Mutating a nanobody against a bacterial putative phosphohistidine phosphatase

The starting design is a nanobody that sits on a largely helical face of its target, a putative phosphohistidine phosphatase from bacteria. Every structure and binding effect described here is computed, not measured.

Target sequence: MPASDSVDLFLFRHGIAAERDHGQDHPDRPLTLRGVQRTLAVANRLRALGYRADQILCSPYRRAAETADLAVQAGLASQARIESTLAPGRDPRPLLRSLHGRCLLVGHEPDLSALAAALIGAAPGSLRLRKAGFCHLRWDALLDDPFGHAELQALLKPRLLIPCSD

Starting nanobody: EVQLVESGGGVVQPGGSLRLSCAASGFTLSSYNMYWYRQAAGIERELIASIESDGETKYADSVKGRFTISRDNSENTMYLQMNSLRAEDTGLYYCVKGAYDGVRLTFGPPVWGQGTLVTVSS

In silico complex, binder last:
Amino acid sequence: MPASDSVDLFLFRHGIAAERDHGQDHPDRPLTLRGVQRTLAVANRLRALGYRADQILCSPYRRAAETADLAVQAGLASQARIESTLAPGRDPRPLLRSLHGRCLLVGHEPDLSALAAALIGAAPGSLRLRKAGFCHLRWDALLDDPFGHAELQALLKPRLLIPCSD
Amino acid sequence: EVQLVESGGGVVQPGGSLRLSCAASGFTLSSYNMYWYRQAAGIERELIASIESDGETKYADSVKGRFTISRDNSENTMYLQMNSLRAEDTGLYYCVKGAYDGVRLTFGPPVWGQGTLVTVSS
């Protein structure tokens, strides 16, 4: 059953990951302990604020899949699915034209910020997501093409969400 | 069917030790990231330790140096050795199977045990 006549897109940047080895961006870099803890704390706070997704799609990179797993543990959705177009440098625009309901995407910078800017019609570089940062966009589900037509509902840094810092 | 059963909780004096067990069935424990959470009354669950499928262990600052997570793959069981226990360690302790295994395209939900109670009191 469709929840509404709108699409709610949530963008969630992967948490803090192990440092790059010799400058290489290995797909198997895991979250650090701090990354796991901060990501879970952010996801729990988002749940407490009432955020829910019908599905989670994540980059195949380990740090993104681990972030999605923590989001499921926090109850933001019941499961996650690997989506290859969310890998660094890939093009998720066709995916966005087919979304319905409430969808959480877990991916990478600068790709997520670029996507958000394109959706709201902002200049490239206008937005930035921190690690474990969160962005909420909404558009009319009847639109053929959401780019340039989305509304920015929230752009939240972890420091605004973490429960122990008021 | 996937199950996690925690055991080993109990009442202990400050400075004491306990060893918690998490017996897994229906899956191979070493294929997944596994977690220990605890929950004190009126507080959100706290992640305190994890062991990754590759064997790497991680600890929250609140328990580092006092708690040790381990597993025995032949018994399909995860453990939490808790030393130098403090009153603030009191709570329900849960083991959790993460859903991501690096192989499947769709993963979740995670599986939670029912919890085992640890009470640290003088």

Residues are numbered sequentially along each chain, not by an antibody scheme. In the nanobody's CDR3, F107 nestles among target C58, A65, A68, D69, A80 and I82, while the backbones of A99 and Y100 hydrogen-bond to target D69. In CDR2, E52 forms a salt bridge with target R62. CDR1 meets target E66 and Q73, and framework residues Y37 and L47 cover target L40. Each mutant is made from, and compared with, the best nanobody so far, called the parent sequence.

1. G108D and P109N replace two CDR3 residues that graze the target around S78. The result is a large predicted loss, with no reliable bound pose. Glycine and proline have distinctive backbone preferences, so replacing them may distort the loop beside F107.

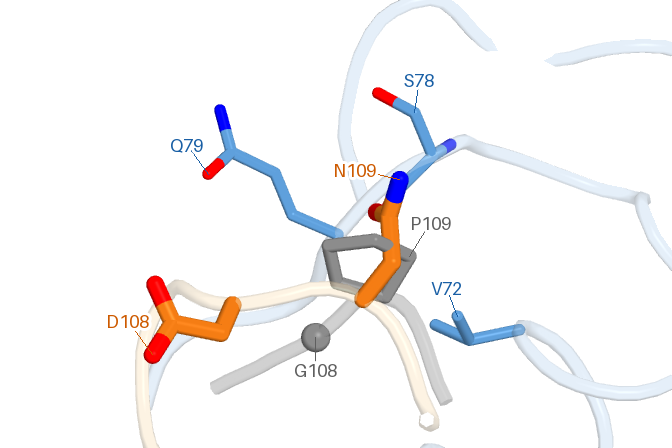
G108D and P109N near target V72, S78 and Q79, with old side chains gray, new ones orange and target residues blue. Here and below, any dashes link polar atoms that lie close in one sampled model; only those that persist from model to model count as bonds in the text.

2. G98Y enlarges a CDR3 glycine that brushes target D69 and Q73, and F107K replaces the ring lodged among target C58, A68, I82 and their neighbors. Predicted binding is far weaker, and the mutant cannot be placed with confidence. A charge in that mostly nonpolar pocket, crowding at position 98, or both could be responsible.

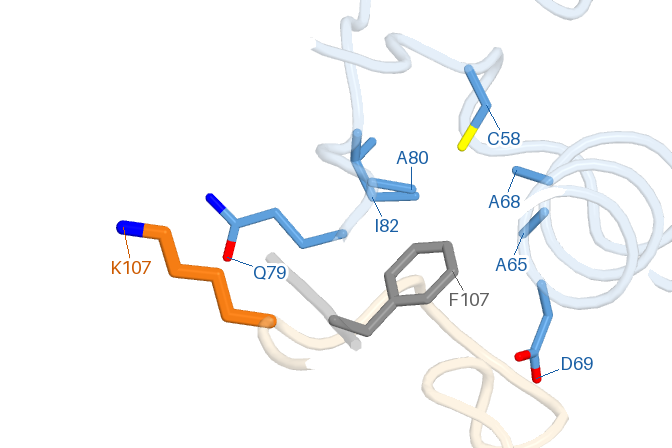
F107K, overlaid on the parent's pose, among target C58, A65, A68, D69, A80 and I82.

3. E52S removes the carboxylate that pairs with target R62 and lies near the like-charged target E66. This mutation is predicted to diminish binding sharply. Serine hardly reaches the arginine, and nanobody K58 trades its hydrogen bond to target L31 for contact with target V36. The salt bridge probably outweighs any repulsion from the nearby glutamate.

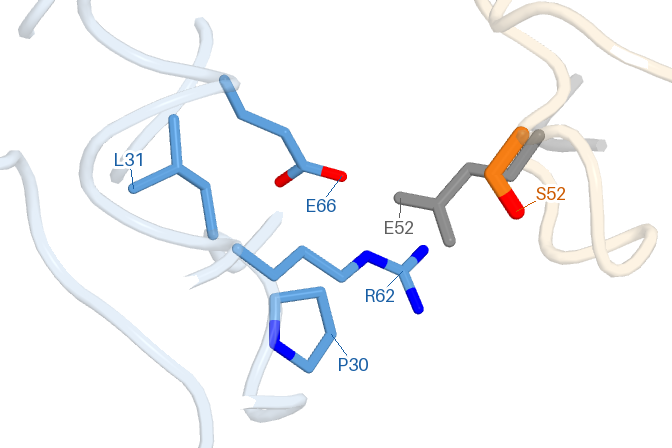
E52S beside target P30, L31, R62 and E66.

4. L105V shortens a CDR3 leucine that lies against target I82 and shares a backbone hydrogen bond with it, while P109N replaces the proline skimming target V72 and S78. The mutant is a much poorer predicted binder. V105 has no lasting contact, and N109 only grazes target S78 and Q79. Either mutation may alter the loop's shape.

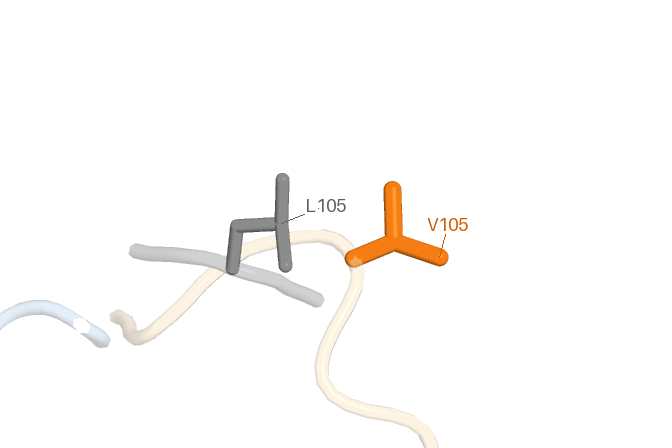
L105V, with the parent overlaid on the mutant's pose.

5. L105Y alone puts an aromatic ring in place of the leucine on target I82. A large predicted loss follows, and no convincing pose emerges. The rigid ring may be hard to accommodate, though there are no contacts to confirm this.

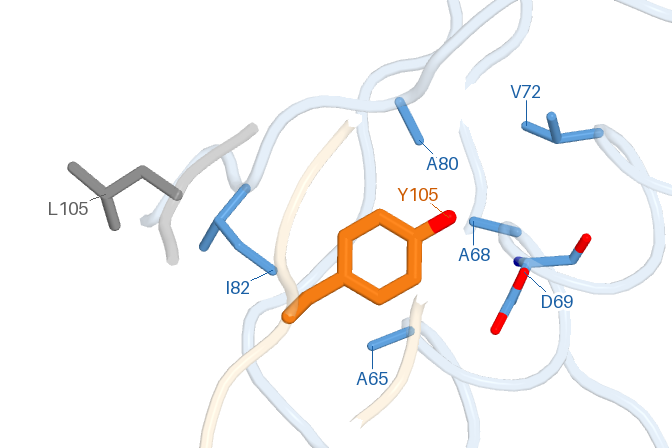
L105Y, overlaid on the parent's pose, near target A65, A68, D69, V72, A80 and I82.

6. L105K and P109A replace the same leucine on target I82 and the proline near target V72 and S78. Together they are predicted to boost binding, and both enter the parent sequence. K105 leaves target I82 for a salt bridge with target D28, while A109 makes no stable contact. Nanobody F107 adds contact with target R81, and K58 gains target V36 but loses its bond to target L31. The new charge pair is a plausible cause, although neither mutation is tested alone.

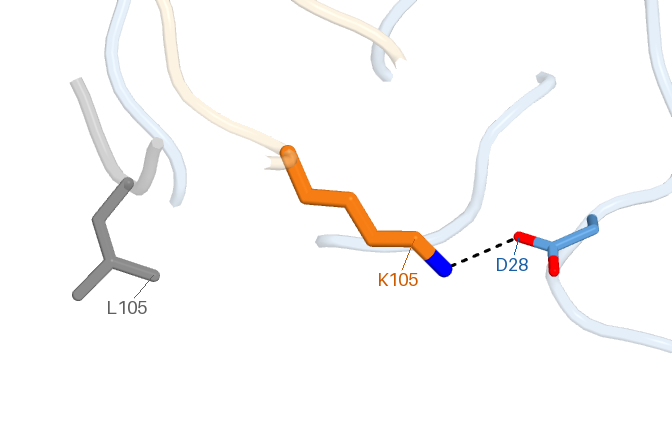
L105K and target D28, with the parent overlaid on the mutant's pose.

7. K58V shortens the CDR2 lysine lying along target T32, L33 and V36, and P110E replaces a CDR3 proline resting on target V72. The pair is predicted to be very harmful. The nanobody shifts, with V58 meeting target D25 and P27 and E110 pairing with target R90. These contacts apparently cannot replace those that Y37 loses with target L40, and Y100 and F107 with target D69.

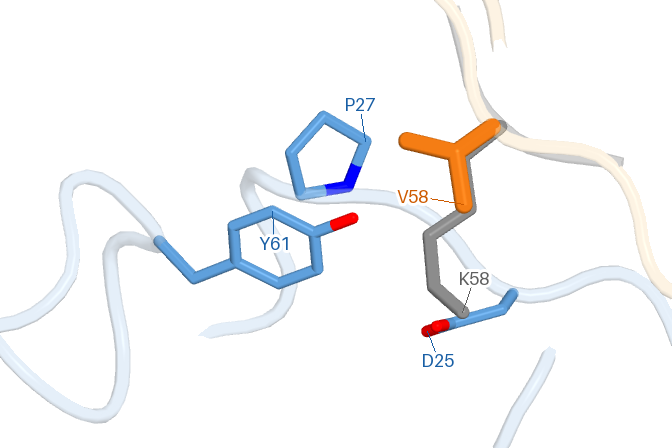
K58V near target D25, P27 and Y61, with the parent overlaid on the mutant's pose.

8. E52F removes a salt bridge to target R62, and F107Y adds a hydroxyl to the ring in the pocket around target C58. Predicted binding is much weaker, with no dependable pose. Losing the acid may be enough, as E52S suggests, so the hydroxyl's effect remains unknown.

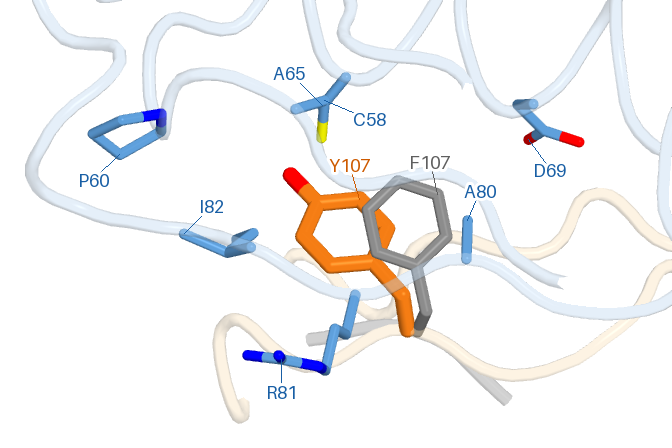
F107Y, overlaid on the parent's pose, among target C58, P60, A65, D69, A80, R81 and I82.

9. E52D and D54G alter two CDR2 acids that both pair with target R62. The combination is predicted to be harmless but brings no gain, so the parent sequence stays. D52 keeps its salt bridge, while G54 has no steady partner. One acid, at position 52, seems sufficient here.

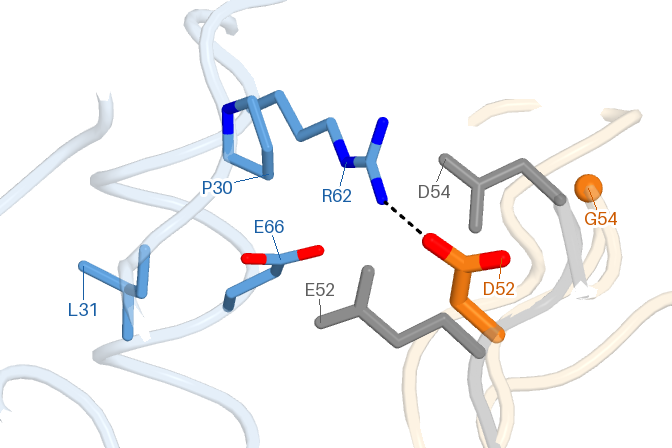
E52D and D54G beside target P30, L31, R62 and E66.

10. D54E lengthens one acid paired with target R62, and P110A replaces the proline on target V72. This mutant is a better predicted binder and becomes the parent sequence. E54 keeps the salt bridge, A110 only brushes target V72 and Q73, and nanobody V96 now rests against target Q73. Longer reach or a more relaxed CDR3 could explain the gain.

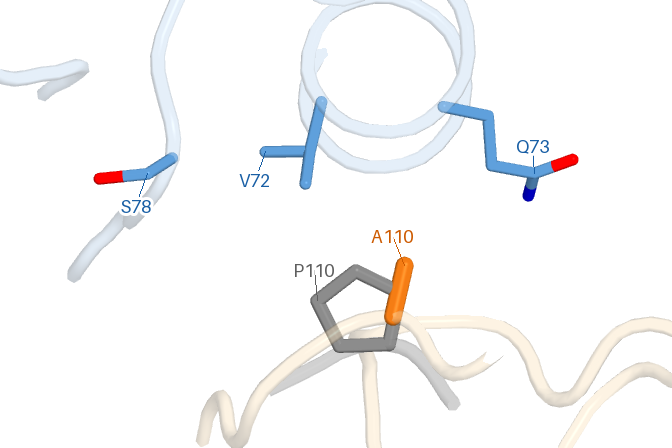
P110A near target V72, Q73 and S78.

11. Y100I replaces the CDR3 tyrosine that lies on target A65 and D69 and bonds to the latter through its backbone. Predicted binding is far weaker. Isoleucine still touches both residues, but the hydrogen bond disappears, as does the bridge from K105 to target D28. A β-branched residue here may reshape the loop.

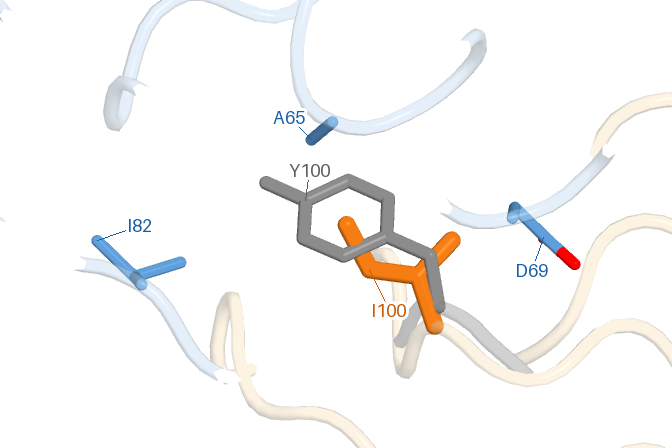
Y100I beside target A65, D69 and I82.

12. Y35R replaces a CDR1 ring resting on target Q73, and K58V trims the lysine on target T32 and L33. They produce a large predicted loss. R35 forms a salt bridge with target D69, while V58 retains only target L33. The added charge pair apparently fails to make up for lost packing at one or both sites.

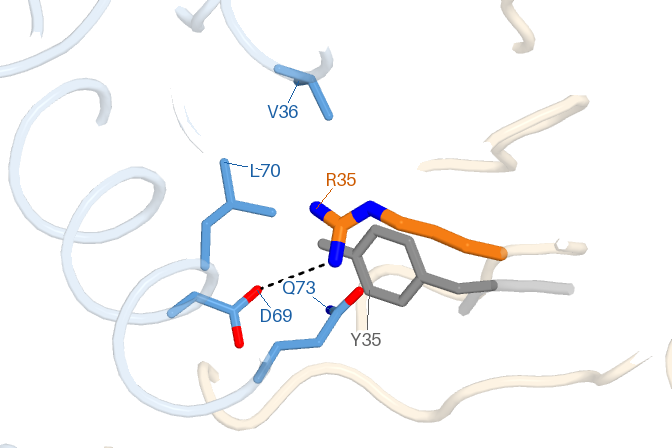
Y35R among target V36, D69, L70 and Q73.

13. Y59W enlarges a CDR2 residue that skims target L33, and V96G removes the side chain against target Q73. This is predicted to diminish binding greatly. The W59 backbone hydrogen-bonds to target Q37, but G96 loses contact. A gap or extra flexibility at the base of CDR3 may be the cost, though the tryptophan could contribute.

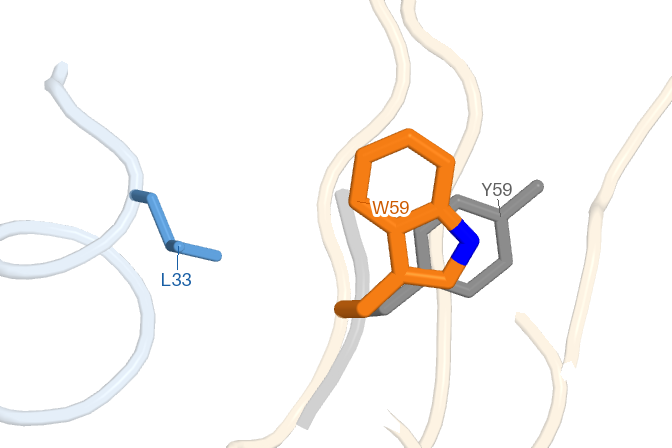
Y59W near target L33.

14. Y35I replaces the ring on target Q73, and G98V adds a side chain close to target D69 and Q73. The mutant is a far poorer predicted binder. V98 presses on target D69, I35 scarcely reaches target Q73, and nanobody V96 and A99 lose packing. New contacts from K58 to target L31 and W112 to target Q73 seem too little compensation for a disturbed center.

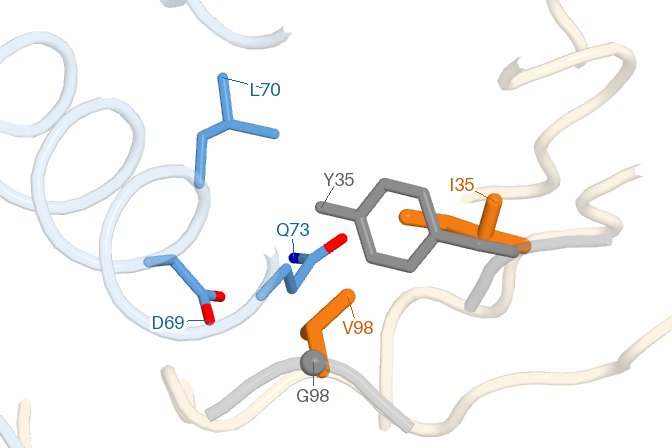
G98V and Y35I beside target D69, L70 and Q73.

15. G98H changes only the glycine near target D69 and Q73. It is predicted to be very harmful. Histidine touches both and hydrogen-bonds to the aspartate, and nanobody E44 reaches target N44. However, Y35 loses target Q73, and Y37 and L47 lose target L40. Bulk at position 98 probably pries neighboring contacts apart.

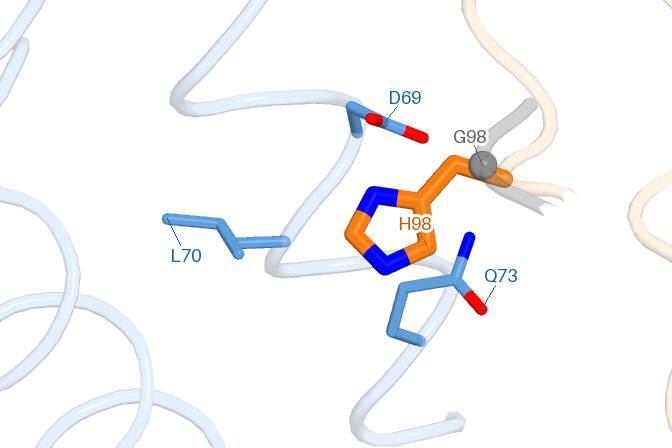
G98H beside target D69, L70 and Q73.

16. E52A removes an acid paired with target R62, while G98D places one where glycine brushes target D69 and Q73. The predicted loss is large, and the pose is uncertain. Both mutations are suspect, since one deletes a salt bridge and the other brings bulk and like charge toward the target aspartate.

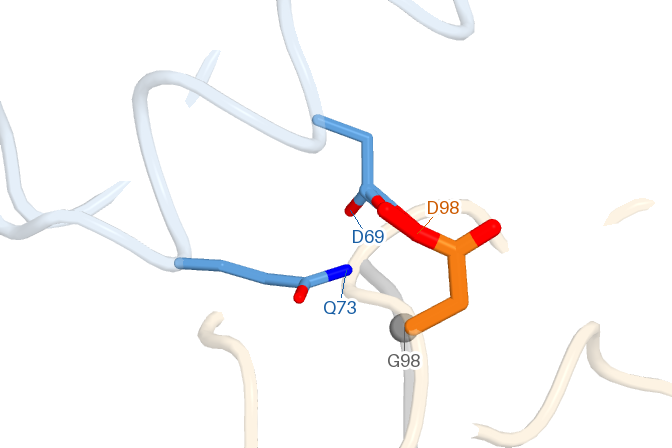
G98D near target D69 and Q73.

17. S53W replaces a CDR2 serine that has no consistent target contact. Predicted binding is stronger, and the mutation is kept. W53 lies against target R62, while nanobody N33 gains a hydrogen bond to target E66 and W112 meets target Q73. Tryptophan's broad ring suits arginine and probably complements the salt bridges on either side.

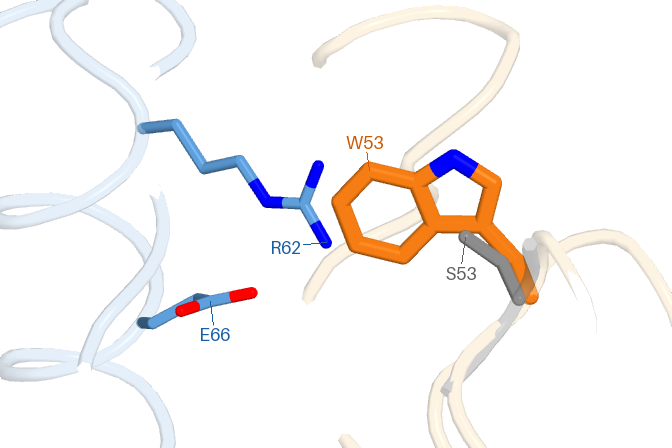
S53W beside target R62 and E66.

This last mutant is the best design overall, carrying S53W, D54E, L105K, P109A and P110A. It is a far better predicted binder than the start, and its interface is modelled with confidence.

Final nanobody: EVQLVESGGGVVQPGGSLRLSCAASGFTLSSYNMYWYRQAAGIERELIASIEWEGETKYADSVKGRFTISRDNSENTMYLQMNSLRAEDTGLYYCVKGAYDGVRKTFGAAVWGQGTLVTVSS

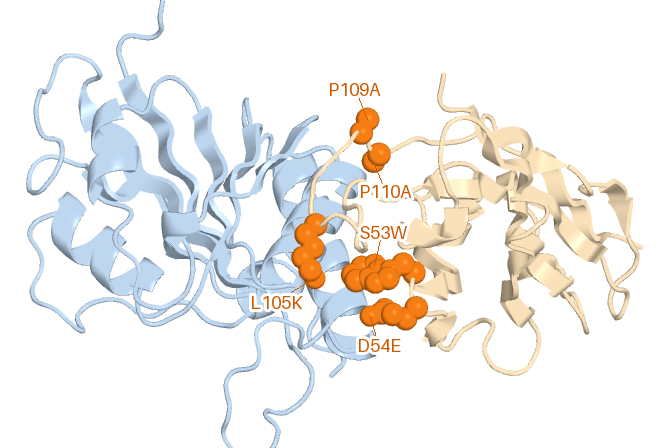
The final complex, with the target pale blue, the nanobody pale orange and side chains that differ from the start as orange spheres.

The predictions favor a binder that surrounds target R62 with an acid at position 52, tryptophan at 53 and glutamate at 54, although the second acid appears dispensable. In CDR3, they favor F107 in the pocket around target C58 and I82, and Y100 with its backbone bonded to target D69. Lysine at 105, reaching target D28, and alanines at 109 and 110 are favored too, though each arrives as part of a pair. Nanobody Y35, Y37, L47 and V96 cover target Q73 and L40 between them, and K58 lies along target T32, L33 and V36.

The predictions disfavor removing the acid at 52, placing isoleucine at 100 or tyrosine at 105, and enlarging G98. Every mutant that alters Y35, K58, V96 or F107 also fares badly, though always with a second mutation. A new salt bridge or hydrogen bond is not enough for a predicted gain when it comes at the expense of this central packing.